Mutating a minibinder against 5-hydroxyisourate hydrolase

The target is 5-hydroxyisourate hydrolase, an enzyme of uric acid breakdown. Its site consists of strands and loops drawn mainly from the two ends of the chain.

Target sequence: MAHDSYLSTHILDTARGRPGAGVTVELWRLDPEPAHLVTTTTDRDGRAADPLLPEARFIPGRYELRFHIGAYFAAAGLAAEPPYLDVVPVRVTLAAGQGHYHVPLLCAPWSYTTYRGS

The starting minibinder has 87 residues: NIRIRNAIRAAEEYLDEMEDQRAARRLRRELRRIERRFERADRKGPAGRRELREVFRELQILLARIMAWVENGDGDNIEVTHVVGDQ

Structure prediction before any mutation:
């Protein structure tokens, strides 16, 4: 309970067995009304270069990550036209004093998996 | 079937990144068990389709655990959400 909170993500392309490099990820704060906070693109390791929500800007509340995996798999030639999964939303509620929030995505054109550690 | 093979390969690569070698050996044994189950179900053709869905689900959960070990140093205490379309 000692650390300020921050939010990060990591993407694994399970269809090809490699990091999800070059995926567009958005972070939105939902309250009082949905507001876009950041758009970034994952690096060669499938990570955002900076935390999506660093400690200095952390505000508790409801957030939504939006993972643009349809465009990613389309560029790789693996998606149907139109893609079955387009933009995957993951809504999370973030509390103060909980330390690191990591919201990863394991994705394929037809499925995704995410998890939260405690 | 290529989906499962790709996921197995990804699991092997992430296992190689783990710092905790005891946990990595334990998880590799789990992966080998899943791989054997995959091979048996795959040989059944259409009759193995239900089992292949179960194998894929187990493998995704194992992958999430491995990723949590790599990133947080502890993959035994996670909650996994898995959403599956047609396999």
């Amino acid at each position: 309970m000692a650390h300020d909170s921050y939010l990060s993500t990591h993407i694994l392309d399970t269809a090809r067995g490699r990091p999800g490099a070059g995926v567009t990820v958005e972070l939105w704060r939902l309250d009082p009304e949905p507001a876009h906070l950041v758009t970034t693109t994952t690096d060669r390791d499938g990570r955002a270069a900076d935390p999506l929500l660093p400690e200095a800007r952390f505000i508790p509340g409801r957030y939504e990550l939006r993972f643009h995996i349809g465009a990613y798999f389309a560029a790789a030639g693996l998606a149907a036209e139109p893609p079955y999964l387009d933009v995957v939303p993951v809504r999370v509620t973030l509390a103060a004093g909980q330390g690191h929030y990591h919201v990863p995505l394991l994705c394929a054109p037809w499925s995704y998996t995410t998890y939260r550690g405690s | 079937n290529i989906r499962i093979r790709n996921a197995i390969r990804a699991a092997e690569e992430y296992l190689d990144e783990m710092e905790d070698q005891r946990a990595a050996r334990r998880l590799r044994r789990e992966l080998r068990r899943i791989e054997r189950r995959f091979e048996r179900a795959d040989r059944k053709g259409p009759a193995g389709r239900r089992e292949l869905r179960e194998v894929f689900r187990e493998l995704q959960i194992l992958l999430a655990r491995i990723m949590a070990w790599v990133e947080n140093g502890d993959g035994d205490n996670i909650e996994v959400t898995h959403v599956v379309g047609d396999q």

All structures and effects on binding described here are computed predictions, not laboratory measurements. Each round mutates the baseline, meaning the best binder so far, and is judged against it.

Round 1. Problem: Binder A64, in helix 3, rests against target Y115. Is the A64M variant predicted to bind less well than the baseline? Solution: Yes, less well, so alanine stays. No reliable bound arrangement emerges, which suggests that the space beside the tyrosine is too tight for methionine.

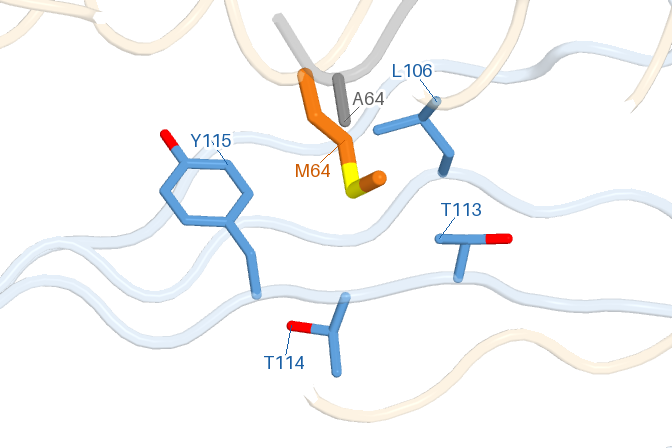
A64M near target L106, T113 and Y115, with the old side chain in gray, the new one in orange and target residues in blue. In every panel, a dashed line is a polar contact in that particular model; the text counts only contacts that most of the models share.

Round 2. Problem: Binder N72, in helix 3, makes no lasting contact with the target. Does N72H weaken or strengthen the predicted grip? Solution: Neither, it is essentially unchanged, and the baseline keeps asparagine. The histidine lies against target H102, while target A15 trades packing with binder N6 for binder R3, and binder F56 meets target W110. These shifts apparently add up to little.

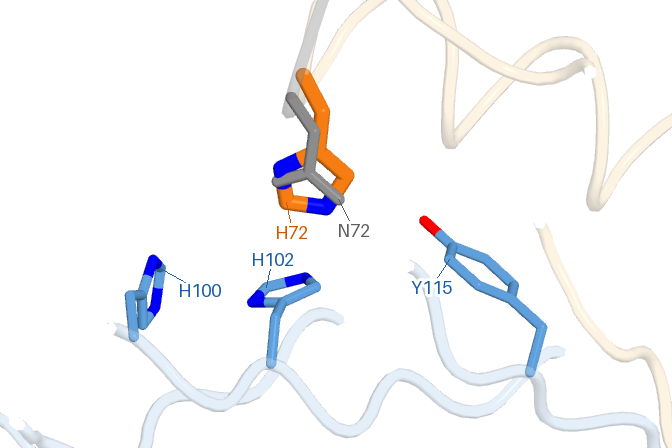
N72H with target H100, H102 and Y115.

Round 3. Problem: Binder L63, in helix 3, makes a nonpolar contact with target L106. Would you expect L63V to destabilise the complex? Solution: Yes, the complex is likely destabilised, and leucine is retained. The variant cannot be placed on the target with confidence. Valine is shorter, branches nearer the backbone and suits helices less, so leucine's shape probably fits better.

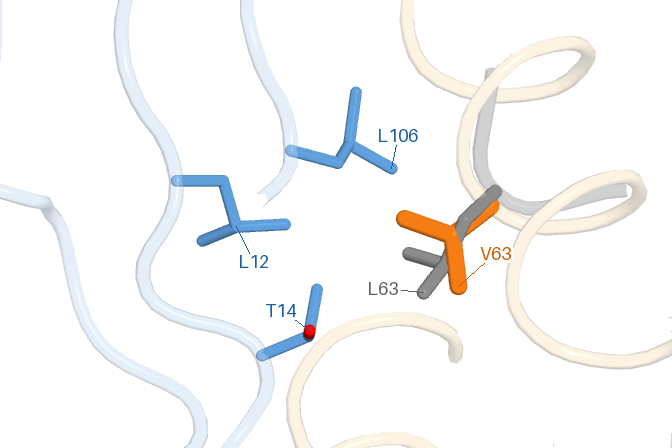
L63V beside target L12, T14 and L106.

Round 4. Problem: Binder T81, in the strand, pairs with target T114 through a backbone hydrogen bond. Could T81W cost the binder some of its predicted grip? Solution: No, the modelled grip stays as before, and the mutation is not kept. Tryptophan preserves the bond and also leans on target T114. The main chain, common to both residues, seems to do the work here.

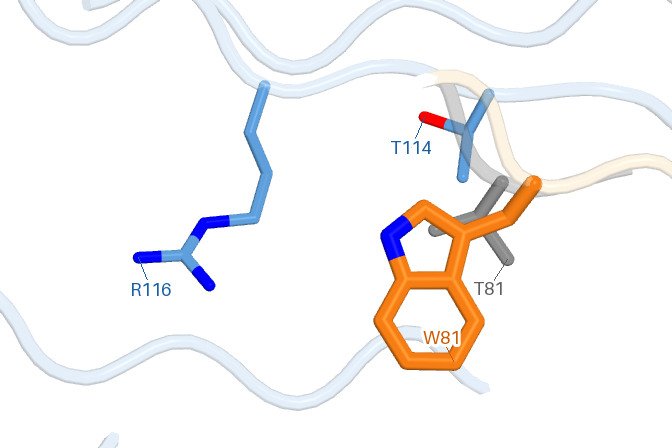
T81W with target T114 and R116.

Round 5. Problem: Binder V80, in the strand, sits against target Y115, and binder D86, in the tail loop, grazes target W110. Is V80E+D86E predicted to bind less well than the baseline? Solution: Yes, less well, and both mutations are dropped. There is no dependable model of the complex. A charge in place of a nonpolar contact could be costly, but neither mutation is tested alone.

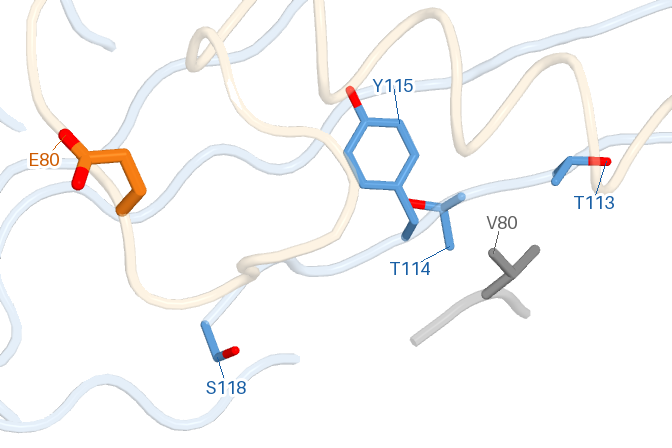
V80E, with the variant laid onto the earlier design's pose, near target T113, T114, Y115 and S118.

Round 6. Problem: Binder F56, in helix 3, only brushes target S111. Does F56W weaken or strengthen the predicted grip? Solution: It strengthens it, and F56W enters the baseline. Tryptophan packs against target T14 and W110 and hydrogen-bonds to target S111, although binder N6 stops packing against target A15. The larger ring system probably bridges a gap, and it offers an NH donor that phenylalanine lacks.

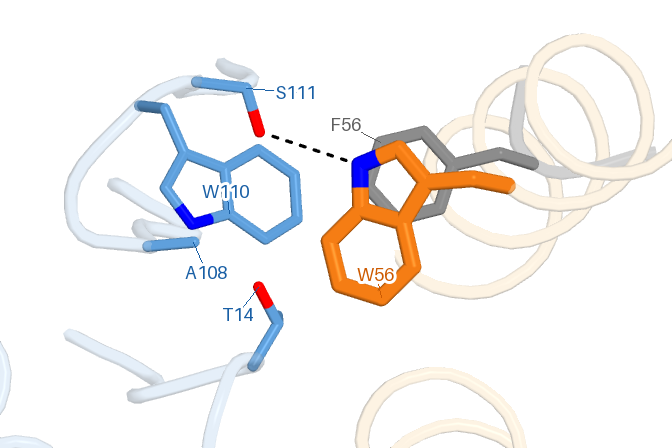
F56W among target T14, A108, W110 and S111.

Round 7. Problem: In helix 3, binder L63 now only skims target L12, T14 and L106, while binder A64 still meets target Y115. Would you expect L63F+A64F to destabilise the complex? Solution: Yes, predicted stability falls sharply, so the baseline stands. No trustworthy placement is found. Two added aromatic rings may hold the helix away from the target, though the share of each is unknown.

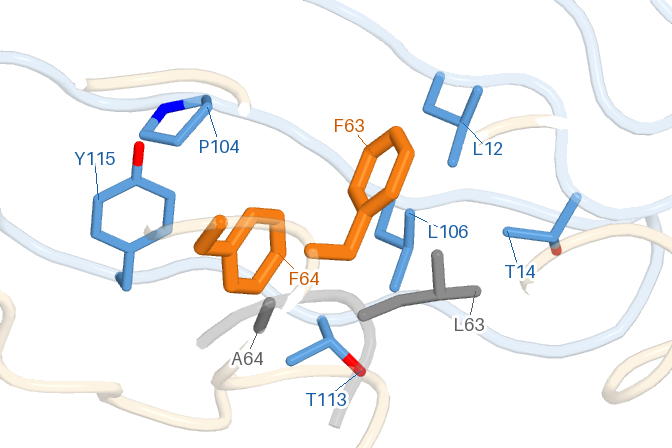
L63F+A64F with target L12, T14, L106 and Y115.

Round 8. Problem: Binder H82, in the strand, hydrogen-bonds to target T113. Could H82W cost the binder some of its predicted grip? Solution: Yes, the modelled grip loosens, and histidine remains. Tryptophan lies against target S111 and makes no bond to T113. Elsewhere, binder E71 gains a hydrogen bond to target H102, and binder I78 loses touch with target R116. The new contacts apparently fail to replace histidine's polar interaction.

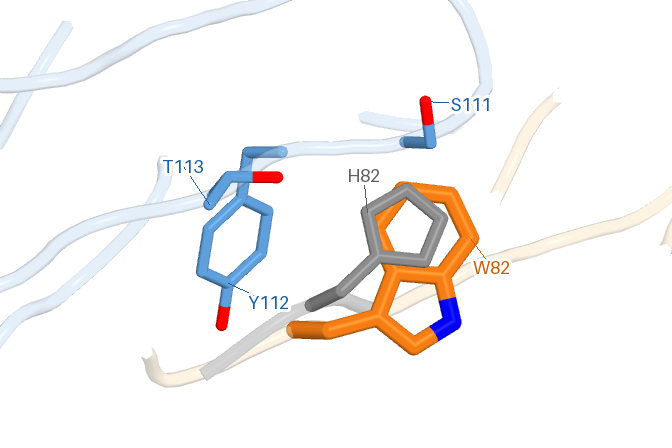
H82W beside target S111, Y112 and T113.

Round 9. Problem: Binder A64 meets target Y115 from helix 3, and binder I78 lies along target Y115, R116 and G117 from the strand. Is A64L+I78A predicted to bind less well than the baseline? Solution: Yes, less well, and neither mutation is kept. The bound arrangement is uncertain. Leucine may crowd the tyrosine, alanine may leave a hollow where isoleucine sits, or both.

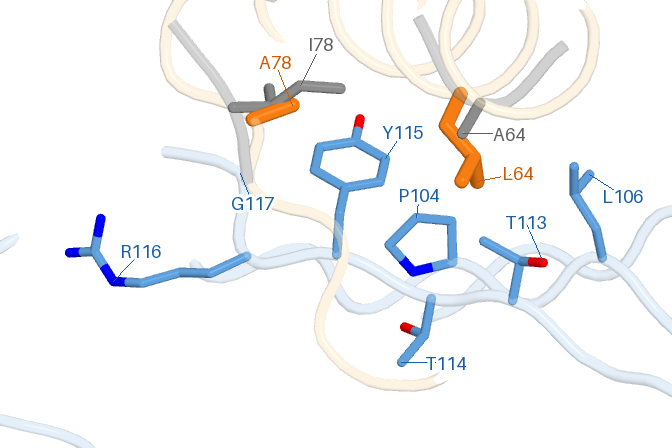
A64L+I78A near target L106, Y115, R116 and G117.

Round 10. Problem: In helix 3, binder A68 touches target Y115. Binder E71 hydrogen-bonds to target H10, forms a salt bridge with target R47 and rests against target H102. Does A68K+E71M weaken or strengthen the predicted grip? Solution: It weakens it greatly, and the pair is discarded. No convincing complex is modelled. Methionine cannot form the salt bridge, and lysine brings bulk and charge beside the tyrosine, so either could be responsible.

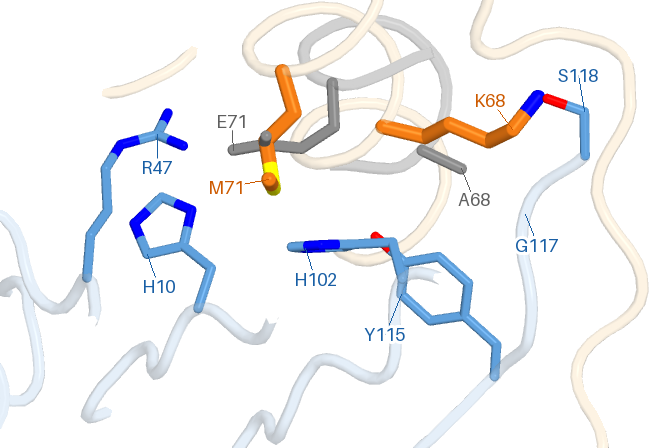
A68K+E71M with target H10, R47, H102 and Y115.

Round 11. Problem: Binder H82 still offers its hydrogen bond from the strand to target T113. Would you expect H82E to destabilise the complex? Solution: Yes, the complex is likely destabilised, and the baseline is unchanged. Glutamate makes only glancing contact with target Y112 and T113. Both an aromatic and an acidic replacement lose the bond, suggesting that histidine's particular geometry matters.

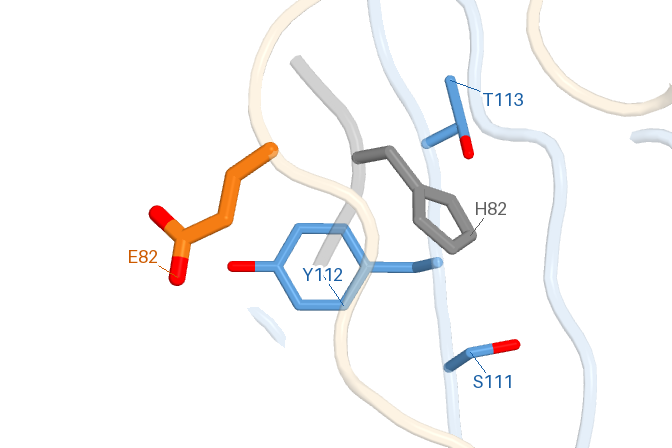
H82E alongside target S111, Y112 and T113.

Round 12. Problem: Binder A64 still faces target Y115, but helix 3 now carries W56. Could A64M cost this baseline some of its predicted grip? Solution: Yes, the modelled grip loosens severely, and alanine stays. Again the binder has no reliable position. Every variant with a larger residue at 64 fares worse, consistent with a close approach that leaves room for little beyond a methyl group.

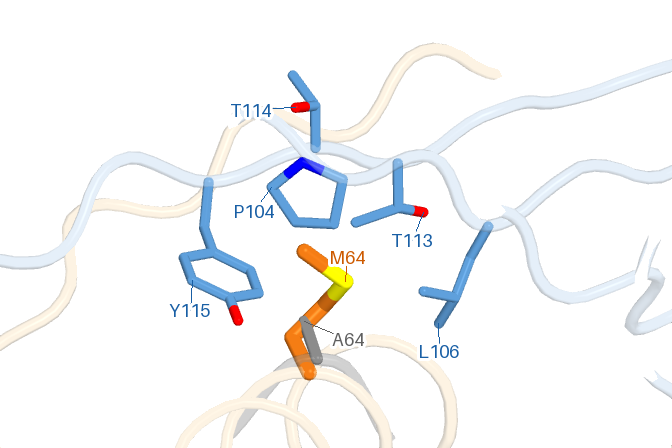
A64M near target P104, L106 and Y115.

Round 13. Problem: Binder V84, at the end of the strand, has only faint contact with target W110 and S111. Is V84Q predicted to bind less well than the baseline? Solution: No, it is predicted to bind far better, and V84Q joins F56W. Glutamine settles against target S111. A longer, polar side chain plausibly suits the serine, although this contact hardly explains so large a gain.

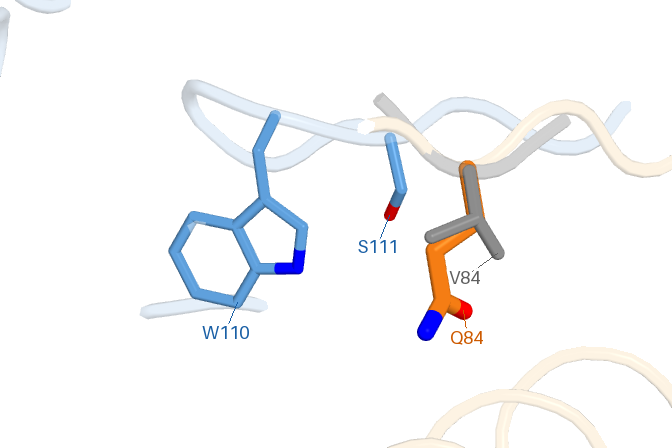
V84Q with target W110 and S111.

Round 14. Problem: Binder N6, in helix 1, hydrogen-bonds to the backbone of target A15 and leans on target R16. Does N6Q weaken or strengthen the predicted grip? Solution: It weakens it greatly, so asparagine is kept. The variant's placement is too uncertain to assign contacts. Glutamine carries the same amide one carbon farther out, which may spoil a bond that helix 1 relies on in this baseline.

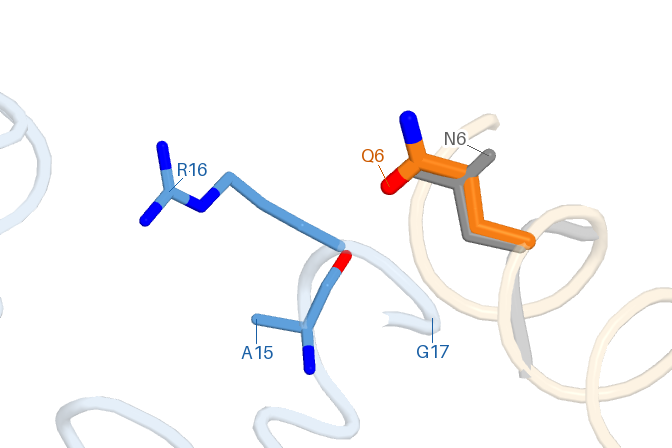
N6Q, with the variant laid onto the earlier design's pose, beside target A15, R16 and G17.

Round 15. Problem: Binder D86, in the tail loop, now has no persistent target contact. Would you expect D86L to destabilise the complex? Solution: Yes, a large destabilisation is predicted, and aspartate stays. Leucine finds no steady partner either. Binder N6 loses its contacts with target A15 and R16, and binder A10 leaves target G17, while binder Y14, W56 and E71 gain packing against target G17, S111 and H10, respectively. Helix 1 seems to shift, but the contacts do not explain why.

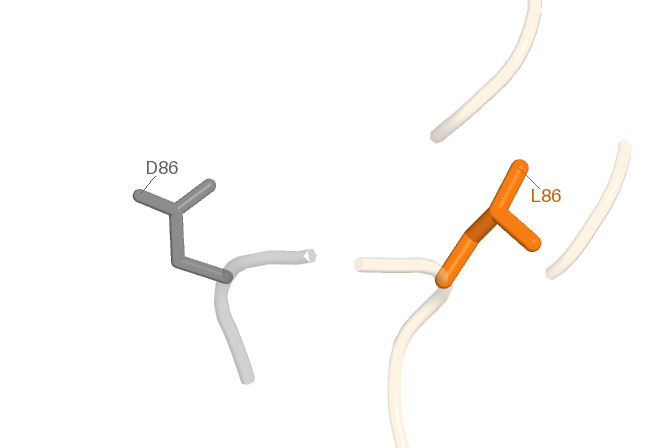
D86L, with the old binder laid onto the new pose and no target residue close enough to draw.

Round 16. Problem: Binder R3, in helix 1, lies against target W110, and binder N72, in helix 3, just reaches target Y115. Could R3H+N72H cost the binder some of its predicted grip? Solution: No, the modelled grip tightens greatly, and both mutations enter the baseline. Binder H3 packs against target A15 and W110 and hydrogen-bonds to the A15 backbone. Binder H72 nestles against target H102 and Y115, hydrogen-bonding to the tyrosine, and binder R9 gains a bond to the backbone of target R16. Histidine's ability to pack and bond at once may help in both places. N72H alone is neutral in round 2, but on a different baseline, so the credit belongs to the pair.

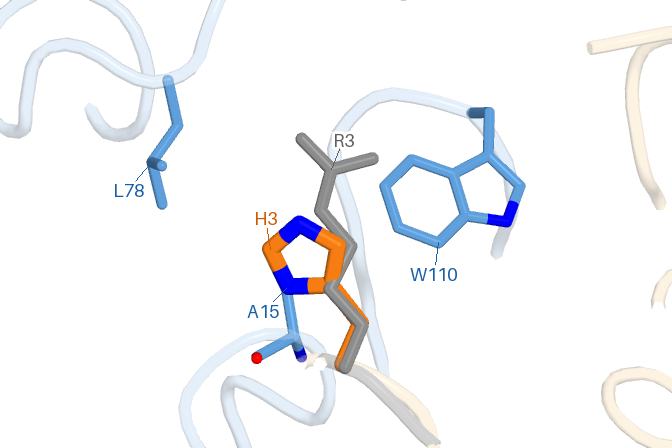
R3H with target A15, L78 and W110.

Round 17. Problem: Binder N6, in helix 1, still bonds to the backbone of target A15 and touches target R16. Is N6E predicted to bind less well than the baseline? Solution: No, about as well, and the baseline keeps asparagine. Glutamate stays against target R16 but loses the hydrogen bond. Its charge may suit the arginine, or the bonds from binder H3 and R9 may now secure the helix. Either could explain the contrast with N6Q.

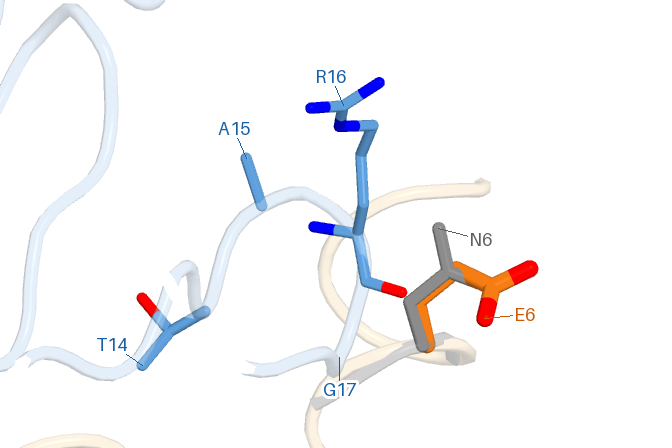
N6E near target T14, A15, R16 and G17.

The best design overall carries R3H+F56W+N72H+V84Q. It is predicted to bind far better than the start, with a confidently modelled interface.

Final sequence: NIHIRNAIRAAEEYLDEMEDQRAARRLRRELRRIERRFERADRKGPAGRRELREVWRELQILLARIMAWVEHGDGDNIEVTHVQGDQ

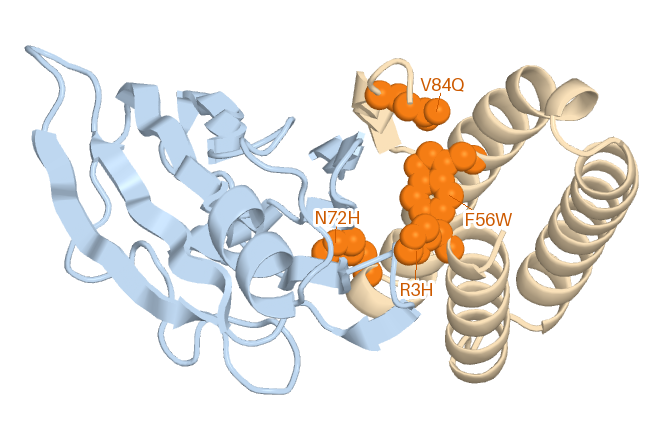
The whole final complex, with the target in pale blue, the binder in pale orange and side chains that differ from the start as orange spheres.

Against this target, the predictions favor a binder that combines strand pairing with close helix packing. The backbones of binder E79, T81, V83 and G85 pair with target R116, T114, Y112 and W110. Along this stretch, the preferred side chains are histidine at 82, for target T113, and glutamine at 84, for target S111. Nonpolar I78 and V80 appear worth keeping, though each is changed only in a pair, while position 81 tolerates tryptophan.

In binder helix 3, the predictions favor tryptophan at 56, leucine at 63 and alanine at 64. A small residue at 68 and glutamate at 71, facing target R47, are supported jointly, as are histidines at 72 and at 3 in helix 1. That helix seems best served by side chains that bond to the backbone of target A15 and R16. The changes to avoid, on these predictions, are bulk at binder position 64, valine at 63, loss of the hydrogen bond at 82 and, at least on the baseline tested, glutamine at 6 or leucine at 86.